Study notes on a small helical binder for a bacterial addiction module antitoxin

The target is an addiction module antitoxin from bacteria, and the sequence shown may be only one domain of it. Antitoxins of this kind are known for holding a partner toxin in check.

Target sequence: MAKYKISFKKSVGKDFKSIPKKDVPKILQKIESLADNPRAEGCIKLSGLDNYRIRQGLYRIIYEIRDAVLIINVIKVAHRSSVYKNN

The site lies mostly on the target's helices, with K10, G13, F16, K17, K21, K22, V24, P25, K26, L28, Q29 and E32, and it also takes in K5 and F8 from its strands. It therefore mixes many positive charges, a few greasy or aromatic residues, and one acid, E32.

The binder is a 94-residue helical minibinder, and its helix 2 covers much of the site.

Starting binder sequence: NRRVRRILRGIRRAVERARRIAEENGGDEELYEALAKGYAVLFLRENVLGKVLRYAAEGRREEARRLARLFIALLSVYLDEEEVEEYRRELRRI

Predicted starting complex, target first:
Amino acid sequence: MAKYKISFKKSVGKDFKSIPKKDVPKILQKIESLADNPRAEGCIKLSGLDNYRIRQGLYRIIYEIRDAVLIINVIKVAHRSSVYKNN
Amino acid sequence: NRRVRRILRGIRRAVERARRIAEENGGDEELYEALAKGYAVLFLRENVLGKVLRYAAEGRREEARRLARLFIALLSVYLDEEEVEEYRRELRRI
């Protein structure tokens, strides 16, 4: 089974800065699990591009799957209340 | 202590992973710092806390408590006192 490489969009560093340090390890654990199964149970394909969303607790992880090069690119990590315009 | 050295090597590898990821993303220091702390704590949870809980489940309570104290000591390097206290509270149930 091919294992995907994890990469992060540059802006995700700021996303993590706004998240309590105690919650970041669980979010990273969920992200690392995507390397073995990028379309794991609970992921939702977002319309348009190859972008997906998966949850860890009250956080949402938005990521892109690049199958041709075996990369998962994390685009955004946010608390569910801050992801939408009408948070 | 052989156990402590093994754990520290695992933490070092977790931090090295964070550095490689940050370098691949333009050397972003903010990303590196977040990932380093996150991966270090993740390693401690999976490999040290996991063993604490296994010892407790096996009825090896003194071993579980001793390792729990080590886990807390190492965790305090990466988390602030409020965050560490949450783990202490959880571990008092052992």
């Amino acid at each position: 089974m091919a294992k995907y490489k994890i990469s992060f969009k540059k802006s995700v560093g700021k996303d993590f800065k706004s998240i309590p340090k105690k919650d970041v390890p669980k979010i990273l654990q969920k992200i690392e699990s995507l390397a073995d199964n990028p379309r794991a149970e609970g992921c939702i394909k977002l319309s348009g591009l190859d972008n997906y969303r998966i949850r860890q607790g009250l956080y949402r992880i938005i990521y892109e799957i690049r199958d041709a090069v075996l990369i998962i690119n994390v685009i955004k990590v946010a608390h569910r209340s801050s992801v939408y315009k009408n948070n | 202590n052989r156990r402590v050295r093994r754990i520290l090597r695992g933490i070092r590898r977790a931090v090295e992973r964070a550095r490689r990821i940050a370098e691949e993303n333009g050397g972003d220091e903010e990303l590196y710092e977040a990932l380093a702390k996150g991966y270090a704590v993740l390693f401690l949870r999976e490999n040290v806390l996991g063993k604490v809980l296994r010892y407790a489940a096996e009825g090896r309570r003194e071993e579980a408590r001793r390792l729990a104290r080590l886990f807390i000591a190492l965790l305090s390097v990466y988390l602030d006192e409020e965050e560490v206290e949450e783990y202490r509270r959880e571990l008092r149930r052992i």

Throughout, structures and binding effects alike are inferred by computation, not observed in an experiment. Each candidate carries one or two edits and is compared with the parent, meaning the best design so far.

Does G38V together with L42F give this binder better predicted affinity for the target than the parent has? No, much poorer affinity, so the parent stays. Both positions are on helix 2. In the parent, the binder's G38 lightly touches the target's V24, P25 and L28, while L42 packs against Q29. With V38 and F42, the model finds no placement it can trust. Both new side chains are larger, so crowding is a plausible inference, but the pair cannot be split into separate effects.

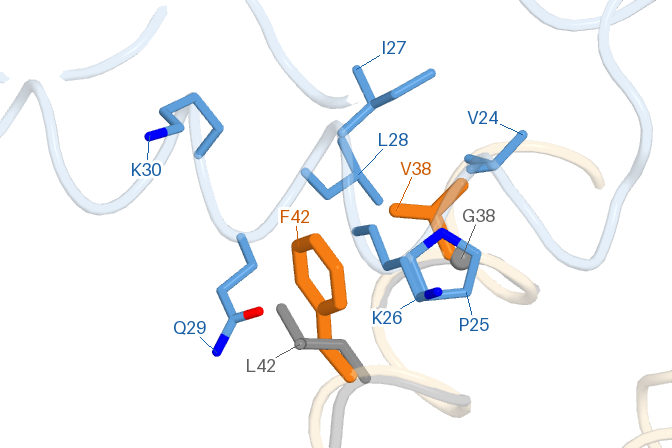
Close-up of the binder edits G38V and L42F laid onto the earlier design's pose, with the old side chains gray, the new ones orange, and target residues including V24, P25, L28 and Q29 blue. Throughout, dashed lines are the polar contacts of just the one model drawn; the text follows the consensus of the predictions, so the two can differ.

Judge the E30P variant: does predicted binding to the target drop? No, it holds about steady, and the parent is kept. The binder's E30, on helix 2, packs against the target's G13, K14 and K17 and forms a salt bridge with K17. P30 has no charge to offer and makes only slight contact with G13 and K17. Since the prediction hardly moves, that salt bridge seems to add little in this parent.

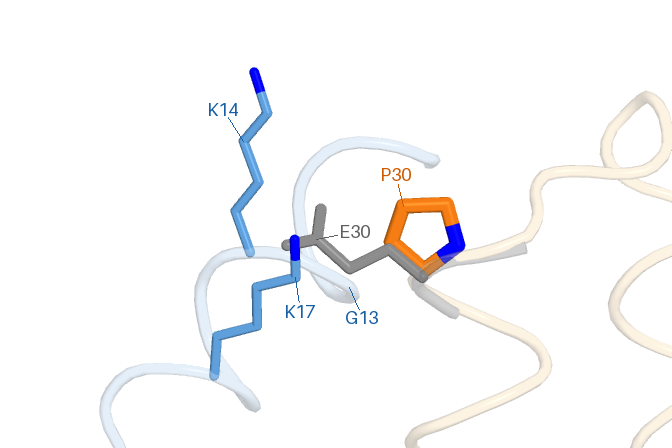
Close-up of the binder edit E30P with target residues G13, K14 and K17.

True or false: the K37L variant is predicted to bind the target less tightly than the parent does. False; it is predicted to bind more tightly, and it becomes the new parent. The binder's K37, on helix 2, packs against the target's K21 although both are positively charged. L37 keeps the packing and removes the repulsion, which is the likely reason for the gain. In the new model the binder's D80 also forms a salt bridge with K21, while L35 no longer packs on F16 and E83 no longer packs on K21.

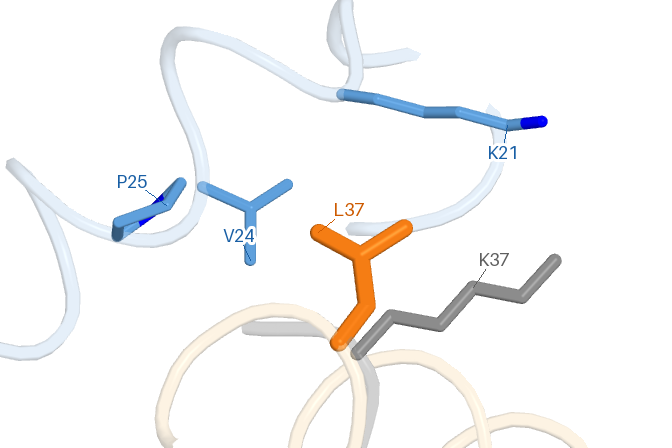
Close-up of the binder edit K37L with target residues K21, V24 and P25.

Could you please describe how the E24K variant is predicted to fare against the target compared with the parent? It fares about equally, and the parent is unchanged. The binder's E24, on helix 1, forms a salt bridge with the target's K5. K24 has the same sign of charge as K5 and keeps no steady contact with the target. Losing this salt bridge costs little in the prediction, which suggests that it sits at a tolerant part of the interface.

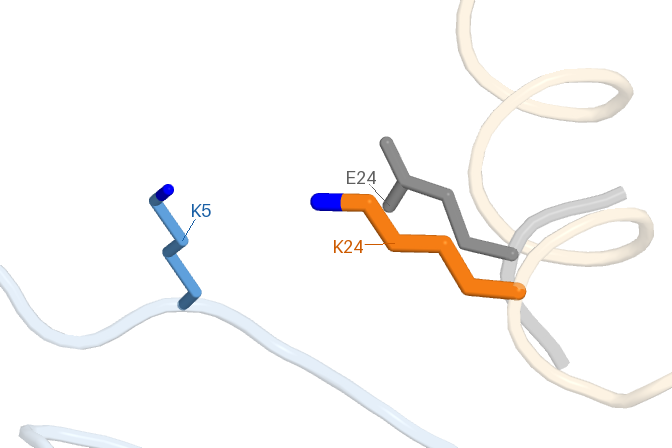
Close-up of the binder edit E24K with target residue K5.

I'd be very thankful if you could tell me whether the Y39E variant loses or gains predicted affinity relative to the parent. It loses a great deal, and the parent stands. The binder's Y39, on helix 2, packs against the target's L28 and E32 and hydrogen-bonds to E32. E39 still packs on L28, but it brings a second negative charge close to E32. The salt bridge between the binder's R17 and E32 disappears too. Repulsion between the two acids is the likely cause, and a few new contacts from the binder's E30, L37 and L42 do not make up for it.

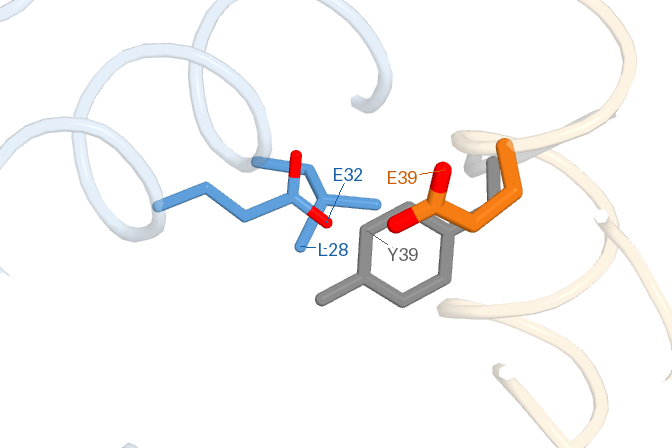
Close-up of the binder edit Y39E with target residues L28 and E32.

Does E30K together with L31Y give this binder better predicted affinity than the parent has? No, far poorer affinity, and the parent remains. In the parent, the binder's E30 packs on the target's G13 and pairs with K17, while its neighbor L31 packs among F8, G13 and F16. The candidate has no reliable modelled position on the target. K30 would put like charge where an opposite charge had been, and Y31 is bulkier and more polar than leucine. Either could be to blame, and this candidate does not tell them apart.

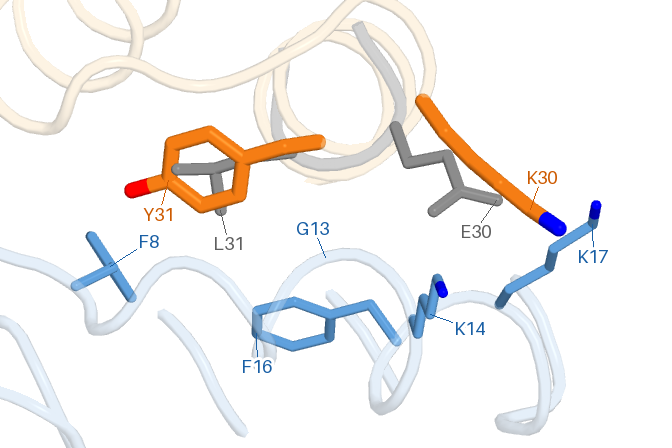
Close-up of the binder edits E30K and L31Y laid onto the earlier design's pose, with target residues F8, G13, K14, F16 and K17.

Judge the L37V variant: does predicted binding to the target drop? Yes, it drops, so L37 is retained. V37 still packs against the target's K21, as L37 does, but the binder's E30 no longer packs on G13. Valine is shorter than leucine, so it probably fills this spot less well. Removing the charge is evidently not all that matters at position 37; size appears to count as well.

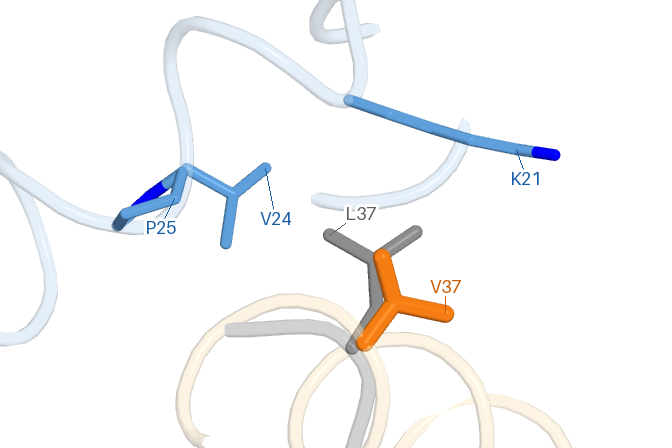
Close-up of the binder edit L37V with target residues K21, V24 and P25.

True or false: the L42T variant is predicted to bind the target less tightly than the parent does. True, it binds much less tightly, and the parent is not replaced. The binder's L42 packs against the target's Q29, whereas T42 has only faint contact with P25 and Q29. Threonine is smaller and more polar, so a loss of greasy packing is the probable reason. The binder's E30 and L37 pick up extra contacts elsewhere, yet these do not rescue the prediction.

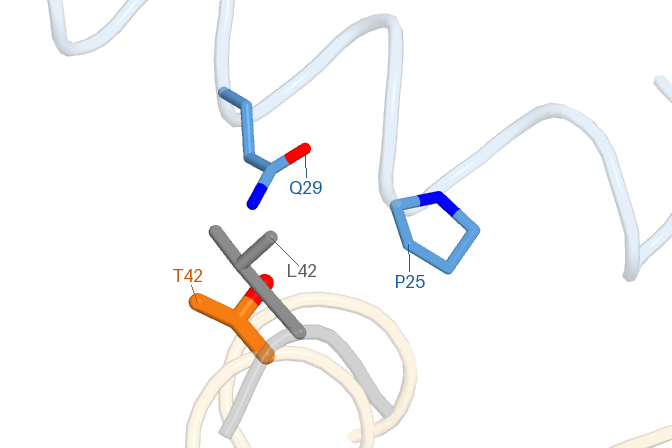
Close-up of the binder edit L42T with target residues P25 and Q29.

Could you please describe how the variant with V41W and D80E is predicted to fare compared with the parent? It fares far worse, and the parent holds its place. The binder's V41, on helix 2, packs on the target's P25, and D80, in a loop, forms a salt bridge with K21. For this candidate no dependable pose emerges. D80E keeps the negative charge, while V41W adds a great deal of bulk, so the tryptophan is the more likely culprit, though neither edit is tested alone.

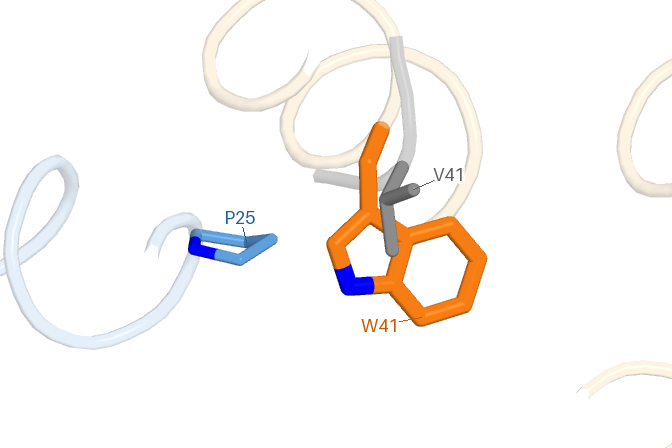
Close-up of the binder edit V41W with target residue P25.

I'd be very thankful if you could tell me whether the variant with L37K and Y78F loses or gains predicted affinity relative to the parent. It loses affinity, and the parent goes on unchanged. K37 returns a positive charge to the neighborhood of the target's K21, where L37 had packed. The binder's residue 78, on helix 3, touches K21 only lightly as either tyrosine or phenylalanine. The renewed like charge is thus the likelier cause, in line with the earlier gain from K37L, but the pairing leaves some doubt.

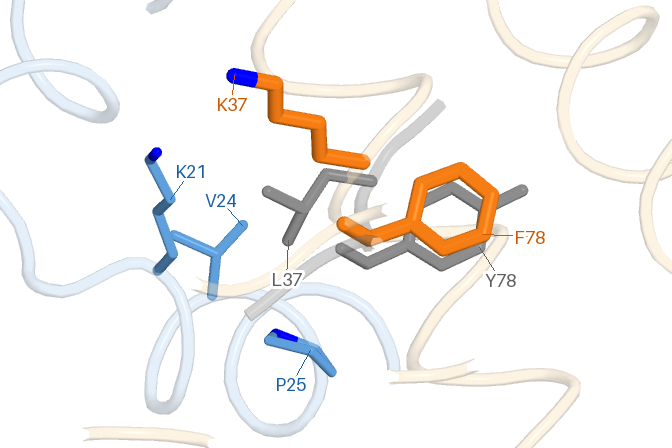
Close-up of the binder edits L37K and Y78F with target residues K21, V24 and P25.

Does A34F give this binder better predicted affinity for the target than the parent has? No, poorer affinity, so A34 stays. The binder's A34, on helix 2, packs on the target's F16. F34 packs on F16 and also on K17, so the contacts alone do not explain the drop. One possible inference is that the large ring strains a spot suited to a small side chain.

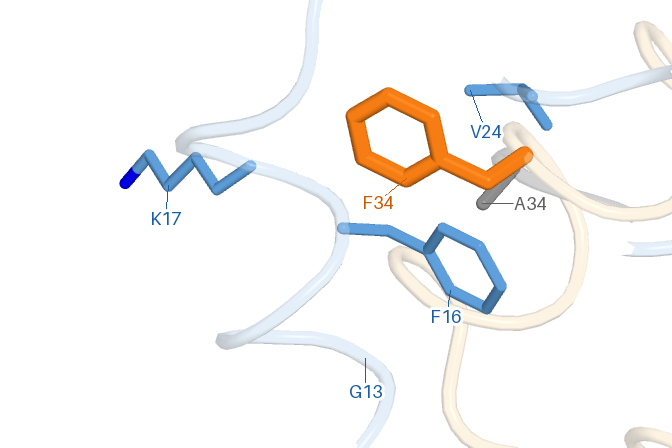
Close-up of the binder edit A34F with target residues G13, F16, K17 and V24.

Judge the E30P variant, now made in the parent that carries L37: does predicted binding to the target drop? No, it climbs, and this candidate becomes the parent. E30 packs on the target's G13 and forms a salt bridge with K17; P30 gives up the salt bridge but packs on both residues. In the same model the binder's L37 also reaches V24, and L42 reaches P25. The edit was roughly neutral in the starting design, so its value seems to depend on the surrounding sequence. The added greasy contacts may be why.

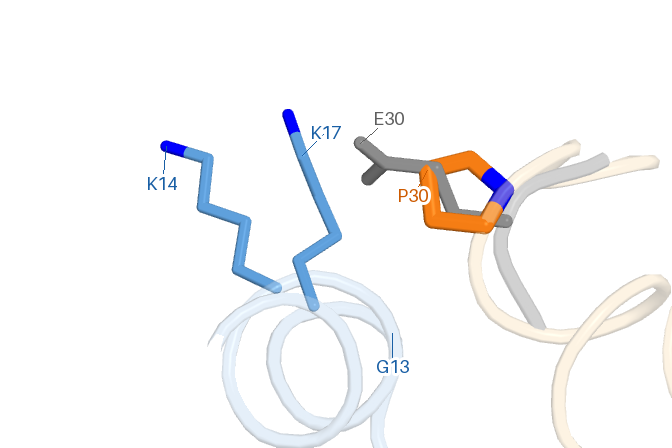
Close-up of the binder edit E30P with target residues G13, K14 and K17.

True or false: the variant with I21M and L42R is predicted to bind the target less tightly than the parent does. True, it binds far less tightly, and the parent is kept. The binder's M21, on helix 1, still packs on the target's F8, as I21 does. L42 packs on P25, L28 and Q29, while R42 instead forms a salt bridge with E32. Two other contacts vanish: E24 with K5, and L37 with P25. Trading greasy packing for a charge pair looks like a poor exchange here, although I21M may share the blame.

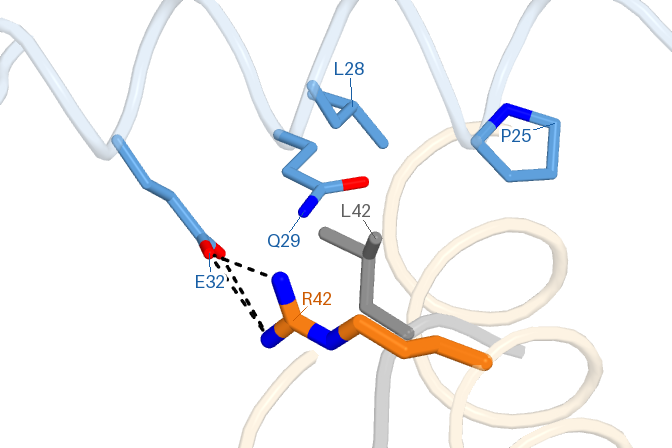
Close-up of the binder edit L42R with target residues P25, L28, Q29 and E32.

Could you please describe how the variant with Y78F and E83D is predicted to fare compared with the parent? It fares better, and it takes over as the parent. The binder's residue 78 touches the target's K21 only lightly before and after. On helix 4, E83 packs on K22 and hydrogen-bonds to its backbone; D83 keeps the packing and the negative charge but loses the hydrogen bond. These contacts do not explain the gain, and the two edits cannot be credited separately.

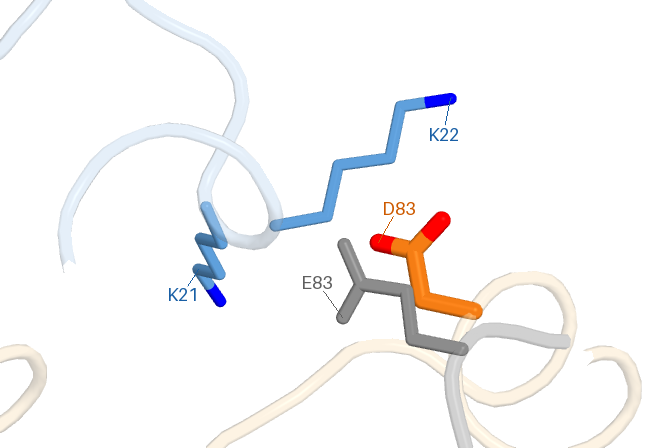
Close-up of the binder edit E83D with target residues K21 and K22.

I'd be very thankful if you could tell me whether the variant with L31M and D80Q loses or gains predicted affinity relative to the parent. It loses affinity, and the parent carries on. The binder's L31 packs on the target's F8, G13 and F16; M31 shifts to F8, K10, V12 and G13. Q80 is neutral, and the salt bridge that D80 makes with K21 is gone. P30 and L37 also lose some packing. The missing charge pair may contribute, but the methionine could as well.

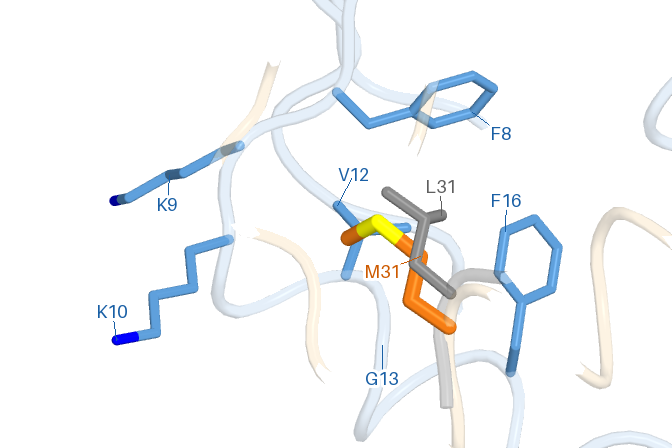
Close-up of the binder edit L31M with target residues F8, K9, K10, V12, G13 and F16.

Does R17Y together with E46R give this binder better predicted affinity than the parent has? No, about equal affinity, and the parent is not replaced. The binder's R17, on helix 1, forms a salt bridge with the target's E32, and E46, on helix 2, hydrogen-bonds to Q29. Y17 finds no lasting partner, and R46 only grazes Q29. Perhaps these polar contacts add little, or perhaps the two edits offset each other.

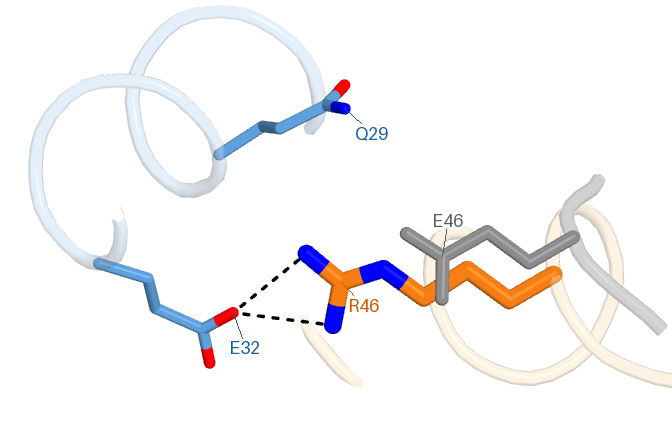
Close-up of the binder edit E46R with target residues Q29 and E32.

Judge the variant with Y39V and D83R: does predicted binding to the target drop? Yes, it drops sharply, and the parent survives. The binder's Y39 packs on the target's L28 and E32 and hydrogen-bonds to E32, while D83 packs on K22. The candidate yields no pose worth trusting. V39 cannot form the side-chain hydrogen bond, and R83 would set a positive charge near the target's lysines. Both are reasonable suspects, and nothing here separates them.

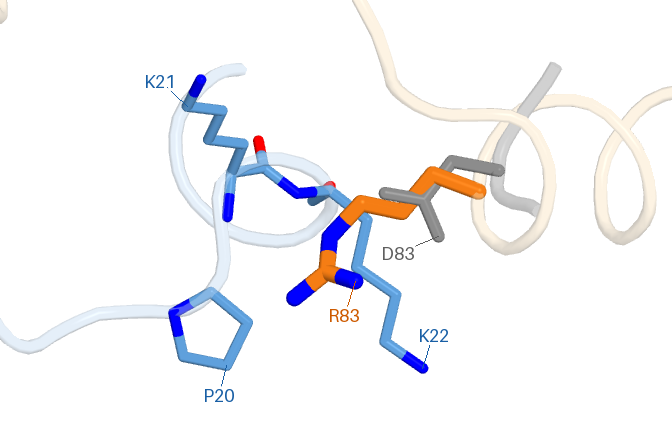
Close-up of the binder edit D83R with target residues P20, K21 and K22.

The best design overall is therefore the parent carrying K37L, E30P, Y78F and E83D. It is predicted to bind far better than the starting design, with a confident modelled interface.

Final binder sequence: NRRVRRILRGIRRAVERARRIAEENGGDEPLYEALALGYAVLFLRENVLGKVLRYAAEGRREEARRLARLFIALLSVFLDEEDVEEYRRELRRI

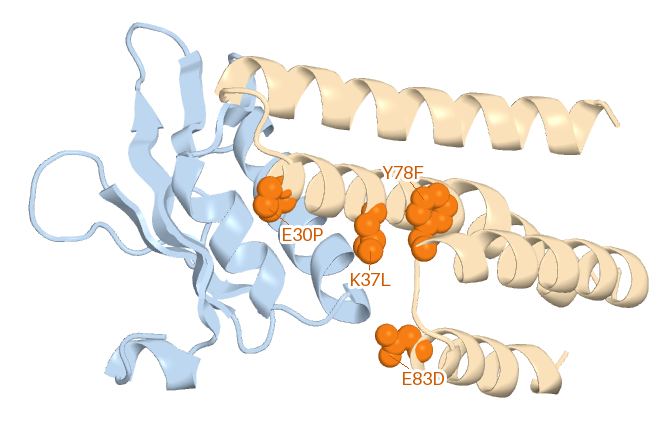
The whole final complex, with the target pale blue, the binder pale orange, and the side chains that differ from the start shown as orange spheres.

What does this target want from a binder? The predictions favor a greasy core on helix 2. Position 37 does best with leucine beside the target's K21, V24 and P25: valine scores as a weaker choice, and lysine brings like charge. Position 42 also favors leucine, against P25, L28 and Q29; threonine alone is much worse, and phenylalanine and arginine fail in pairs. Position 39 favors tyrosine, which serves both L28 and E32, and an acid there is a clear hazard.

Position 34 favors a small side chain near F16. Leucine at 31 and valine at 41 remain the safer choices, though their replacements were tried only alongside other edits. Proline at 30 helps once leucine is at 37, but not in the starting design.

Around the target's K21 and K22, the predictions are compatible with acids at 80 and 83, again with some doubt because those edits came in pairs. The salt bridge from position 24 to K5 looks expendable, and the polar contacts from 17 and 46 may be too. In short, the predictions favor well-fitted greasy packing first. They advise against positive charge beside K21, negative charge beside E32, and giving up packing at 42 for the sake of a new salt bridge.